# Shaping a nanobody against a bacterial LexA family protein

The starting design is a 112-residue nanobody directed at a bacterial LexA family protein.

Target: MAFGGCVRKMCWPDAYPAATYLVRIRGDSLRDLGILDGDIAVVDRSIEARQGQVVVAVVRGEFTAKVLMFEGGIPVLRAANADYPDIRLQPEEDLEVFGVVTSIVCRGLVAA

Starting nanobody: EVQLVESGGGLVQAGGSLRLSCVASGIFTNNTILAWYRQPPGNERDWVATIFGSYLEYADSVKGRFTVSRDNAKNTLYLQMNSLEPEDTATYYCWDISRSIWGQGTLVTVSS

Co-folded model of the target and the binder:
């Protein structure tokens, strides 16, 4: 499981969209992007996800953070770590893109 | 239960146009991944097009002739088919990849 911990929405009245969440990164599947276990990802649900971005997605009932790619019109979730295989969706499998990771806070602390 | 209902199929002469609709009982957002597939008589189903936010991808056989679009306010996915050829004869299915839901299909017959 590449993703665990709590999801907490962070809103700043002046500067921050209501659709922004802080999530704790678990595991090292995004290591080659400098995203490490315990880092805090800032996830924006208001912006349109695009191919090549790091997204938080729900697949097979589990939250995961991966690079969103498409092959032949079918989504592929790709780790930034050669030790992890691509997550390739079969036509009968579902995928929800929860939001786009816009920044990483490297202190590794999420207020629970 | 979420359902998808296709409509707009029928008999059309080569060179003609049709617009297919796929209405969902659930909500589409820009992060809902939607696709059209088709199954020609006696053949396997083929991917036609995928739409995900601003991402649009088409099979080579339909590029320039077909346009996928959606209206999230009406929970409707569209396929505009222009310059139809007899090879486009098929049952057309919409697919909500995000929810793993298929429609019942609508038959398009293109006569030469």
């Amino acid at each position: 499981m590449a993703f665990g911990g709590c999801v907490r929405k962070m809103c700043w009245p002046d500067a921050y969209p209501a659709a922004t969440y802080l999530v704790r990164i678990r595991g090292d599947s995004l290591r080659d992007l400098g995203i490490l276990d315990g880092d805090i990802a800032v996830v924006d649900r208001s912006i349109e996800a695009r191919q090549g971005q790091v997204v938080v997605a729900v697949v097979r009932g589990e939250f995961t953070a991966k690079v969103l790619m498409f092959e032949g019109g079918i989504p592929v979730l790709r780790a930034a770590n050669a030790d992890y295989p691509d997550i390739r969706l079969q036509p009968e499998e579902d995928l929800e893109v929860f939001g786009v990771v816009t920044s990483i806070v490297c202190r590794g602390l999420v207020a629970a | 239960e979420v359902q998808l209902v296709e409509s707009g199929g029928g008999l059309v002469q080569a060179g003609g146009s049709l617009r297919l609709s796929c209405v969902a009982s659930g909500i589409f957002t820009n992060n809902t991944i939607l696709a059209w597939y088709r199954q020609p008589p006696g053949n396997e189903r083929d991917w036609v097009a995928t739409i995900f936010g601003s991402y649009l991808e088409y099979a080579d056989s339909v590029k320039g002739r077909f346009t996928v679009s959606r209206d999230n306010a009406k929970n409707t996915l569209y396929l505009q088919m222009n310059s139809l050829e007899p090879e486009d004869t098929a049952t057309y299915y919409c697919w909500d990849i995000s929810r793993s839901i298929w429609g019942q299909g609508t038959l398009v017959t293109v006569s030469s």

All structures and binding outcomes here are computed, and none has been checked by experiment. Numbering runs sequentially along each chain, without an antibody scheme.

In the binder's CDR2, F52 rests on target A49, L68, F70 and V97, with Y55 also against F70. Binder T50 and framework W47 meet the target loop around G73, while binder S54 hydrogen-bonds to target E48. From CDR1, N31 touches target V97, and I33 touches target P75 and L95. CDR3 runs along the target loop from P91 to L95, pairing backbones with L95.

Each variant is compared with the working design, the best so far. Substitutions are always in the binder.

## Variant 1

Do S54I and Y55E make the binder–target association less stable?

Prediction: Yes, it becomes less stable. Isoleucine lacks the hydroxyl that CDR2's S54 offers target E48, and glutamate replaces a ring lying against target F70 with a charge. The variant cannot be placed reliably, and either change could be responsible.

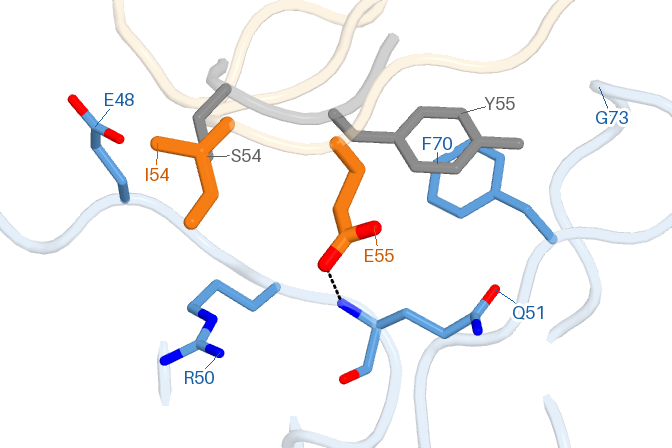
S54I and Y55E near target E48 and F70, with old side chains gray, new ones orange and target residues blue. These views use one predicted model apiece and draw its polar contacts as dashes; the description keeps to bonds found in a majority of the models.

## Variant 2

Do I33V and G53E improve or worsen binding?

Prediction: They worsen it. Valine shortens the CDR1 side chain reaching target P75 and L95. Glutamate adds an acid where glycine just grazes target E48, so repulsion is plausible, though the new geometry is uncertain.

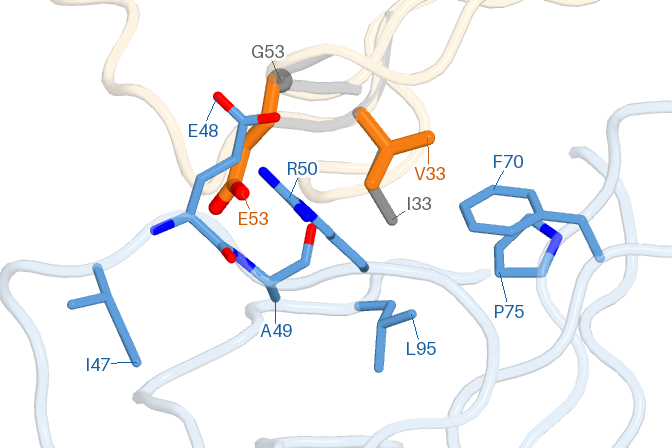
I33V and G53E with target E48, P75 and L95.

## Variant 3

Do T50I and Y55I compromise recognition of the target?

Prediction: Yes, recognition is compromised. Isoleucine can reproduce neither T50's hydrogen bond to the backbone of target G73 nor Y55's aromatic contact with target F70. No dependable model separates the two effects.

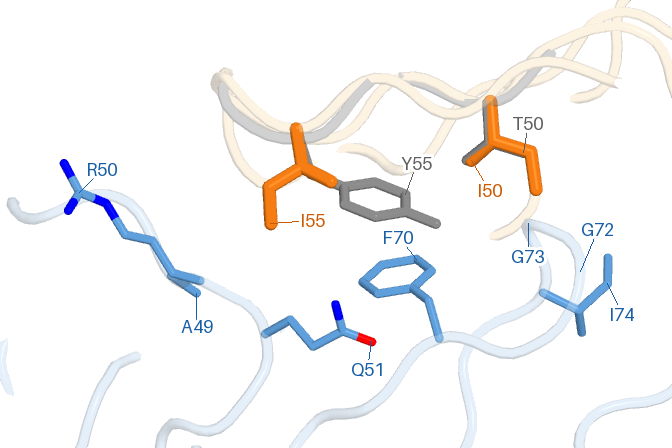
T50I and Y55I with target F70 and G73.

## Variant 4

How do T50I and S54N rate as modifications to binding?

Prediction: Harmful, most likely. The T50 hydroxyl facing target G73 is removed again. Asparagine remains polar, but may not reach target E48 as serine does. The resulting arrangement is unresolved.

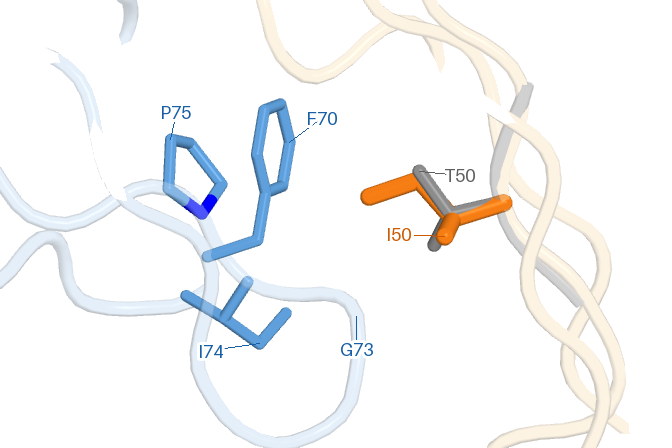
T50I with target F70, G73 and P75.

## Variant 5

Do G53S and I97V destabilize the association?

Prediction: Yes, stability falls. Serine could restrict the CDR2 backbone beside target E48, while valine trims the CDR3 side chain resting on target P75. Both changes are modest, and without a trustworthy structure the cause stays open.

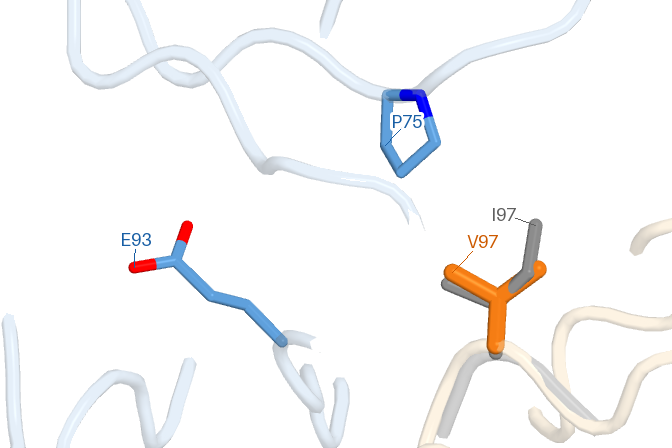
I97V with target P75 and E93.

## Variant 6

Is binding better or worse with Y55N?

Prediction: Worse. This lone substitution removes the ring that lies against target F70, and the binder no longer settles convincingly. A small amide probably cannot cover that hydrophobic surface.

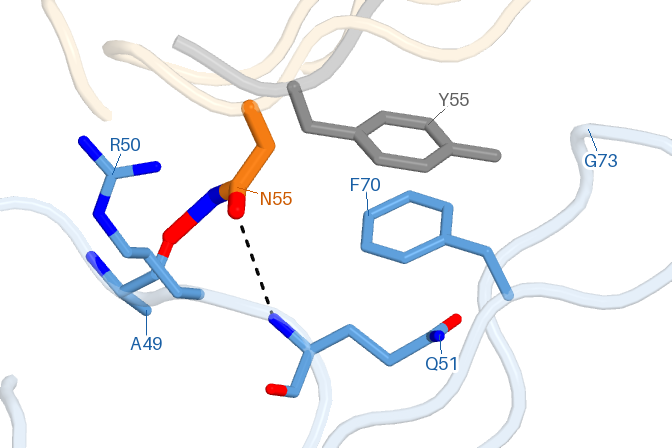
Y55N with target Q51, F70 and G73.

## Variant 7

Do S98V and S100G impair recognition?

Prediction: Yes, recognition suffers. In CDR3, S98 hydrogen-bonds to the backbone of target L95, and S100 to that of target E92. Both hydroxyls disappear, and glycine may loosen the loop. The model leaves the new contacts in doubt.

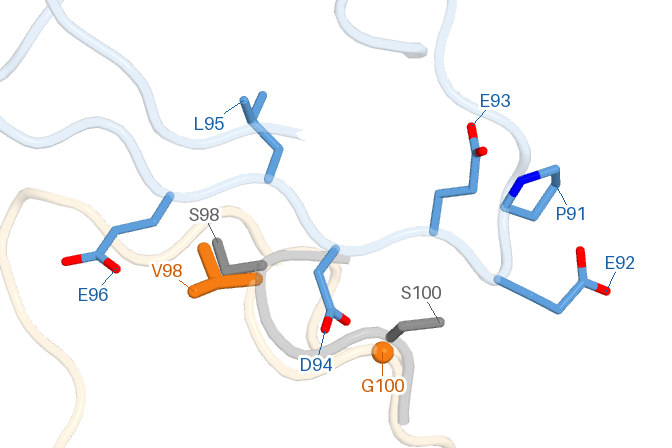
S98V and S100G with target E92, D94 and L95.

## Variant 8

How does S98H rate for binding?

Prediction: Probably harmful. Serine sits close enough to target L95 to bond through both its backbone and its side chain. An imidazole ring may be too bulky for that spacing, although no reliable placement confirms this.

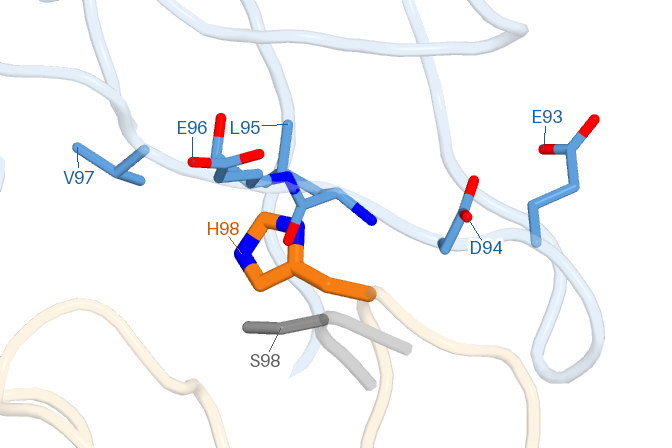
S98H with target D94, L95 and E96.

## Variant 9

Do I97Q and S100A make the complex less stable?

Prediction: No, it becomes more stable. Q97 keeps isoleucine's contact with target P75 and its backbone pairing with L95, while adding hydrogen bonds to the backbone of target Q90 and E93. A100 gives up serine's bond to target E92 and contact with E93, but still touches D94.

Elsewhere, binder N30 gains a bond to target E48, binder N31 bonds to the backbone of target I47, and binder I33 reaches target F70. The glutamine amide plausibly suits this exposed loop backbone, but neither substitution is tested alone. Both enter the working design.

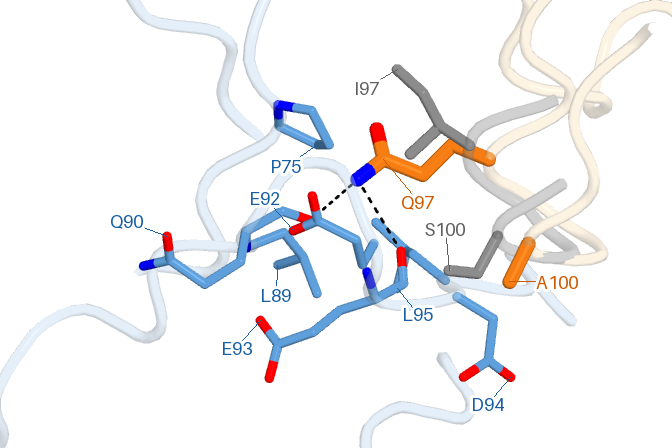
I97Q and S100A with target P75, Q90, E93 and D94.

## Variant 10

Do G53D and S98K help or hurt binding?

Prediction: They hurt it greatly. Aspartate brings negative charge toward target E48, and lysine replaces the short hydroxyl side chain bonded to target L95. Repulsion or crowding could contribute, but the binding geometry is unclear.

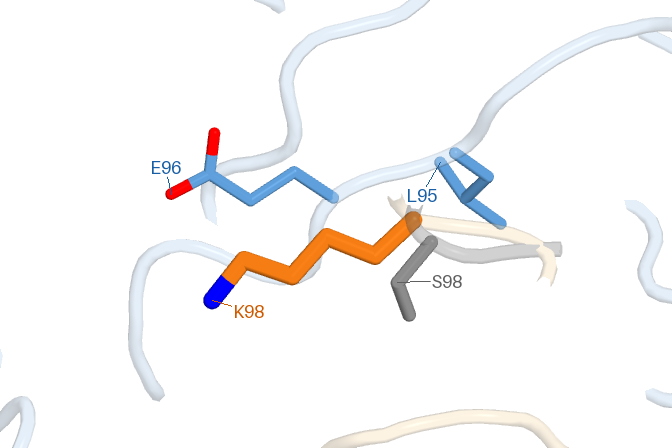
S98K with target L95 and E96.

## Variant 11

Does A100Y compromise recognition?

Prediction: Yes, severely. Alanine fits against target D94 with just a methyl group. With tyrosine there, no credible complex emerges, suggesting that a large ring is poorly accommodated beside this acidic loop.

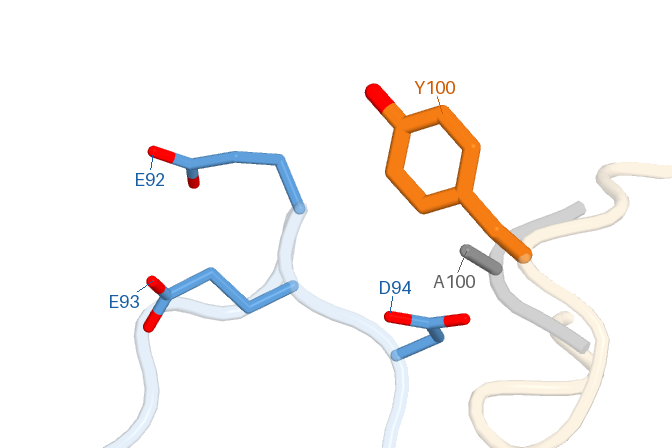
A100Y with target E92, E93 and D94.

## Variant 12

How should Y55W and A100W be rated for binding?

Prediction: Very harmful, most likely. Y55 now touches target Q51, F70 and G73 and bonds to the G73 backbone. Tryptophan changes that shape and lacks the hydroxyl, while W100 adds bulk beside target D94. With the placement uncertain, the second change alone might explain the loss.

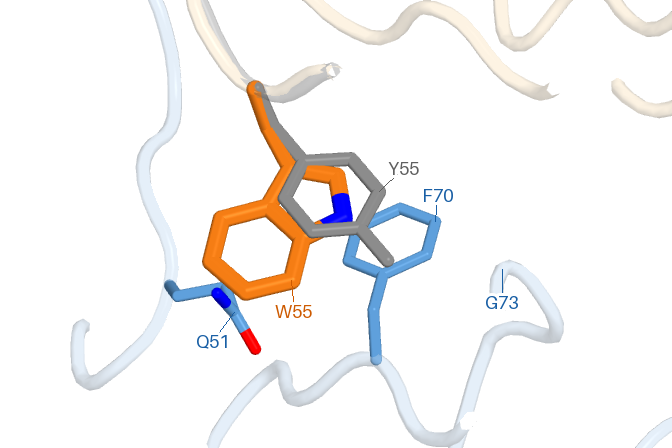
Y55W with target Q51, F70 and G73.

## Variant 13

Do F52V and Y55L lower the stability of the association?

Prediction: Yes, sharply. Both CDR2 rings around target F70 give way to smaller aliphatic groups, and valine probably cannot span target A49, L68 and V97 as F52 does. No firm model results, but hydrophobicity alone seems insufficient.

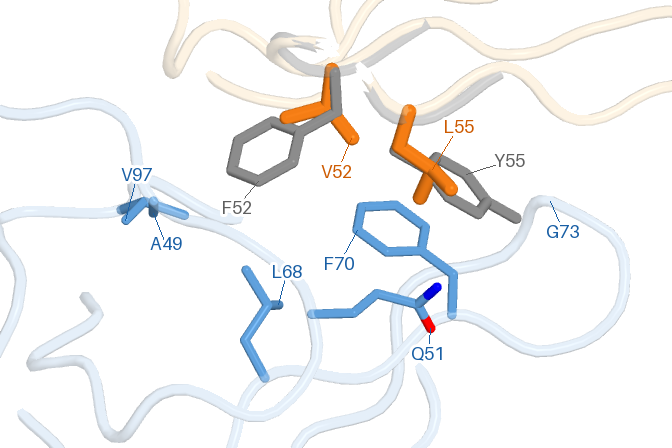
F52V and Y55L with target L68, F70 and V97.

## Variant 14

Do T50S and F52I strengthen or weaken binding?

Prediction: They weaken it considerably. Serine keeps a hydroxyl for target G73 but drops the methyl of T50, which now also touches target F70. Isoleucine replaces F52's broad, flat ring. Poorer coverage of the hydrophobic patch is a reasonable guess, as the new contacts cannot be established.

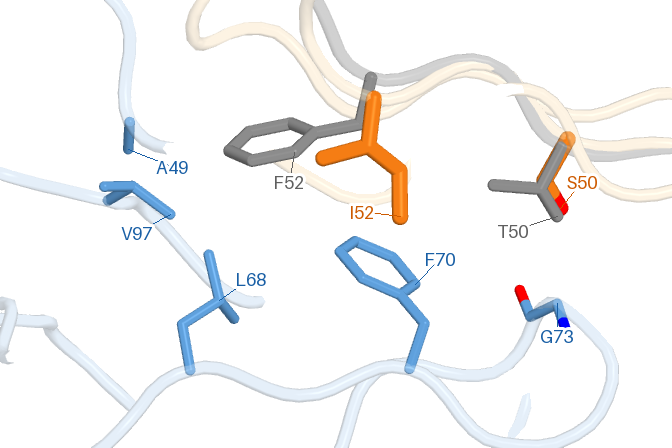
T50S and F52I with target L68, F70, G73 and V97.

## Variant 15

Does N31R interfere with recognition?

Prediction: No, recognition improves. In CDR1, asparagine bonds to the backbone of target I47 and A49 and touches V97. Arginine instead bonds to the backbone of target R45 and V97, probably helped by its reach and multiple donors.

The gain comes despite the nearby positive charge of target R45 and the loss of contacts from binder N30 to target E48 and from binder Y55 to target Q51. R31 joins the working design.

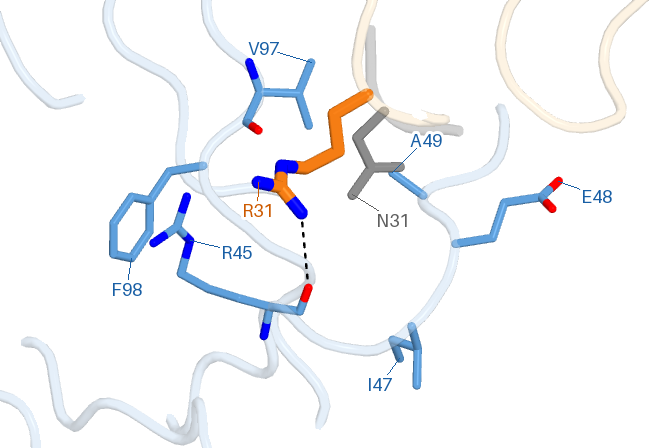
N31R with target R45, I47, A49 and V97.

## Variant 16

What is the verdict on F52K and Y55W for binding?

Prediction: Most likely very harmful. Lysine puts a charge where F52 meets target L68, F70 and V97, and tryptophan enlarges the neighboring ring on F70. Burying that charge would be costly, but no well-defined complex shows which change matters more.

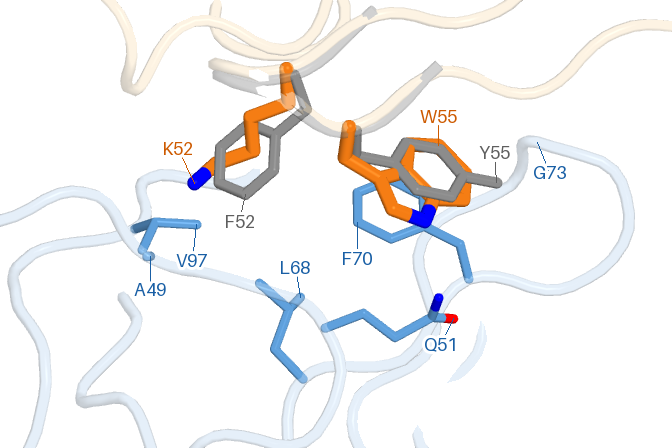
F52K and Y55W with target L68, F70 and V97.

## Variant 17

Do W95H and S98T make the association less stable?

Prediction: No, it becomes much more stable. In CDR3, W95 by now only brushes target P91, whereas H95 rests against it and bonds to its backbone. T98 retains serine's hydrogen bond to target L95 and restores the backbone pairing seen in the starting design. Binder framework residue W102 also gains contact with target P91.

The smaller ring may let the target loop approach, and threonine's branching may favor an extended backbone. Their separate contributions are unknown, and both are carried forward.

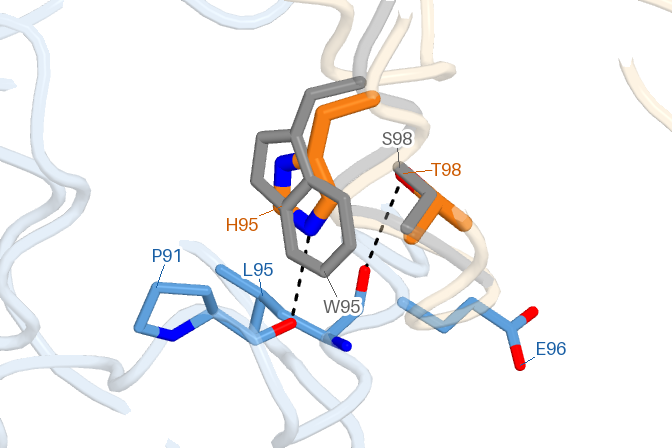
W95H and S98T with target P91 and L95.

## Variant 18

Do T50S and G53Y improve or worsen binding?

Prediction: They worsen it markedly. Serine may reduce T50's contact with target F70 and G73, while tyrosine puts a large ring at the CDR2 glycine beside target E48. Crowding is possible, but the model is too uncertain to assign a cause.

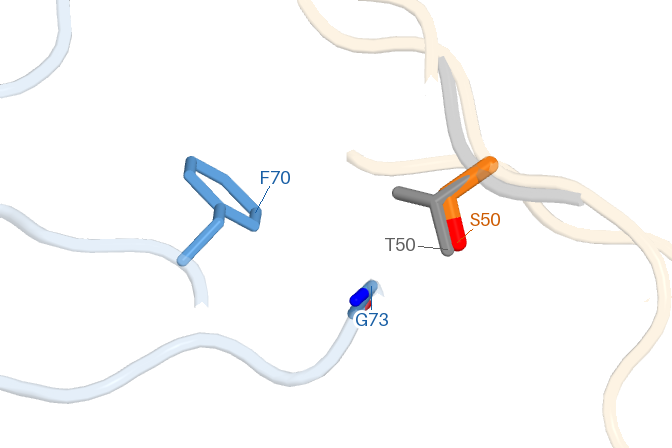
T50S with target F70 and G73.

## Variant 19

Does A100M compromise recognition of the target?

Prediction: Yes, badly. A100 now nestles against target E92, E93 and D94, and methionine leaves the binder without a dependable placement. As with tyrosine, the site appears unsuited to a large, mostly nonpolar side chain, even a flexible one.

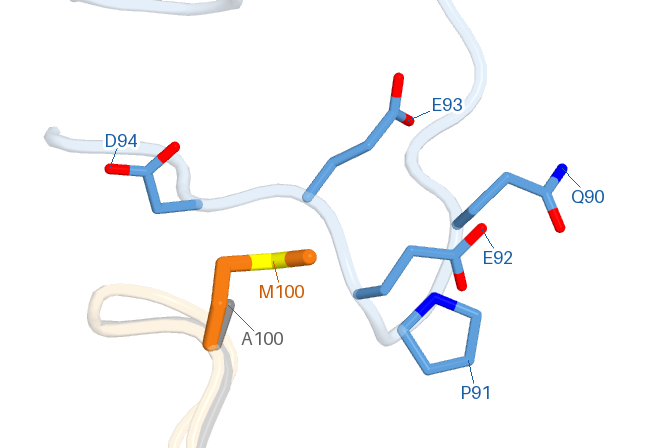
A100M with target E92, E93 and D94.

## The resulting design

The best design overall is variant 17, carrying N31R, W95H, I97Q, S98T and S100A. Its interface is modelled with confidence, and its predicted binding is far better than that of the starting nanobody.

Final sequence: EVQLVESGGGLVQAGGSLRLSCVASGIFTNRTILAWYRQPPGNERDWVATIFGSYLEYADSVKGRFTVSRDNAKNTLYLQMNSLEPEDTATYYCHDQTRAIWGQGTLVTVSS

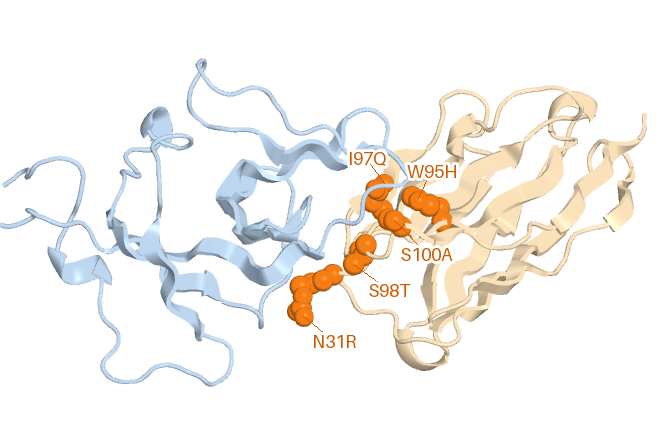
The whole final complex, with the target pale blue, the binder pale orange and side chains that differ from the start as orange spheres.

## What this target wants from a binder

The predictions favor aromatic cover for the target patch formed by A49, L68, F70 and V97, supplied by binder F52 and Y55 with I33 alongside. Around it, they favor keeping binder W47 and T50 at the target's G73 loop, and G53 and S54 beside target E48. Every CDR2 variant is predicted to bind worse, although only Y55N isolates one position.

The gains come with side chains that hydrogen-bond to target backbone: binder R31 to R45 and V97, H95 to P91, Q97 to Q90 and E93, and T98 to L95. Of these, only R31 is shown to help by itself. Binder position 98 appears to need a small side chain with a hydroxyl, and position 100 a compact one such as alanine.

The predictions argue against bulk at binder positions 98 and 100 and against replacing the CDR2 rings. More tentatively, they discourage removing the hydroxyls at binder positions 50 and 54 or adding an acid beside target E48.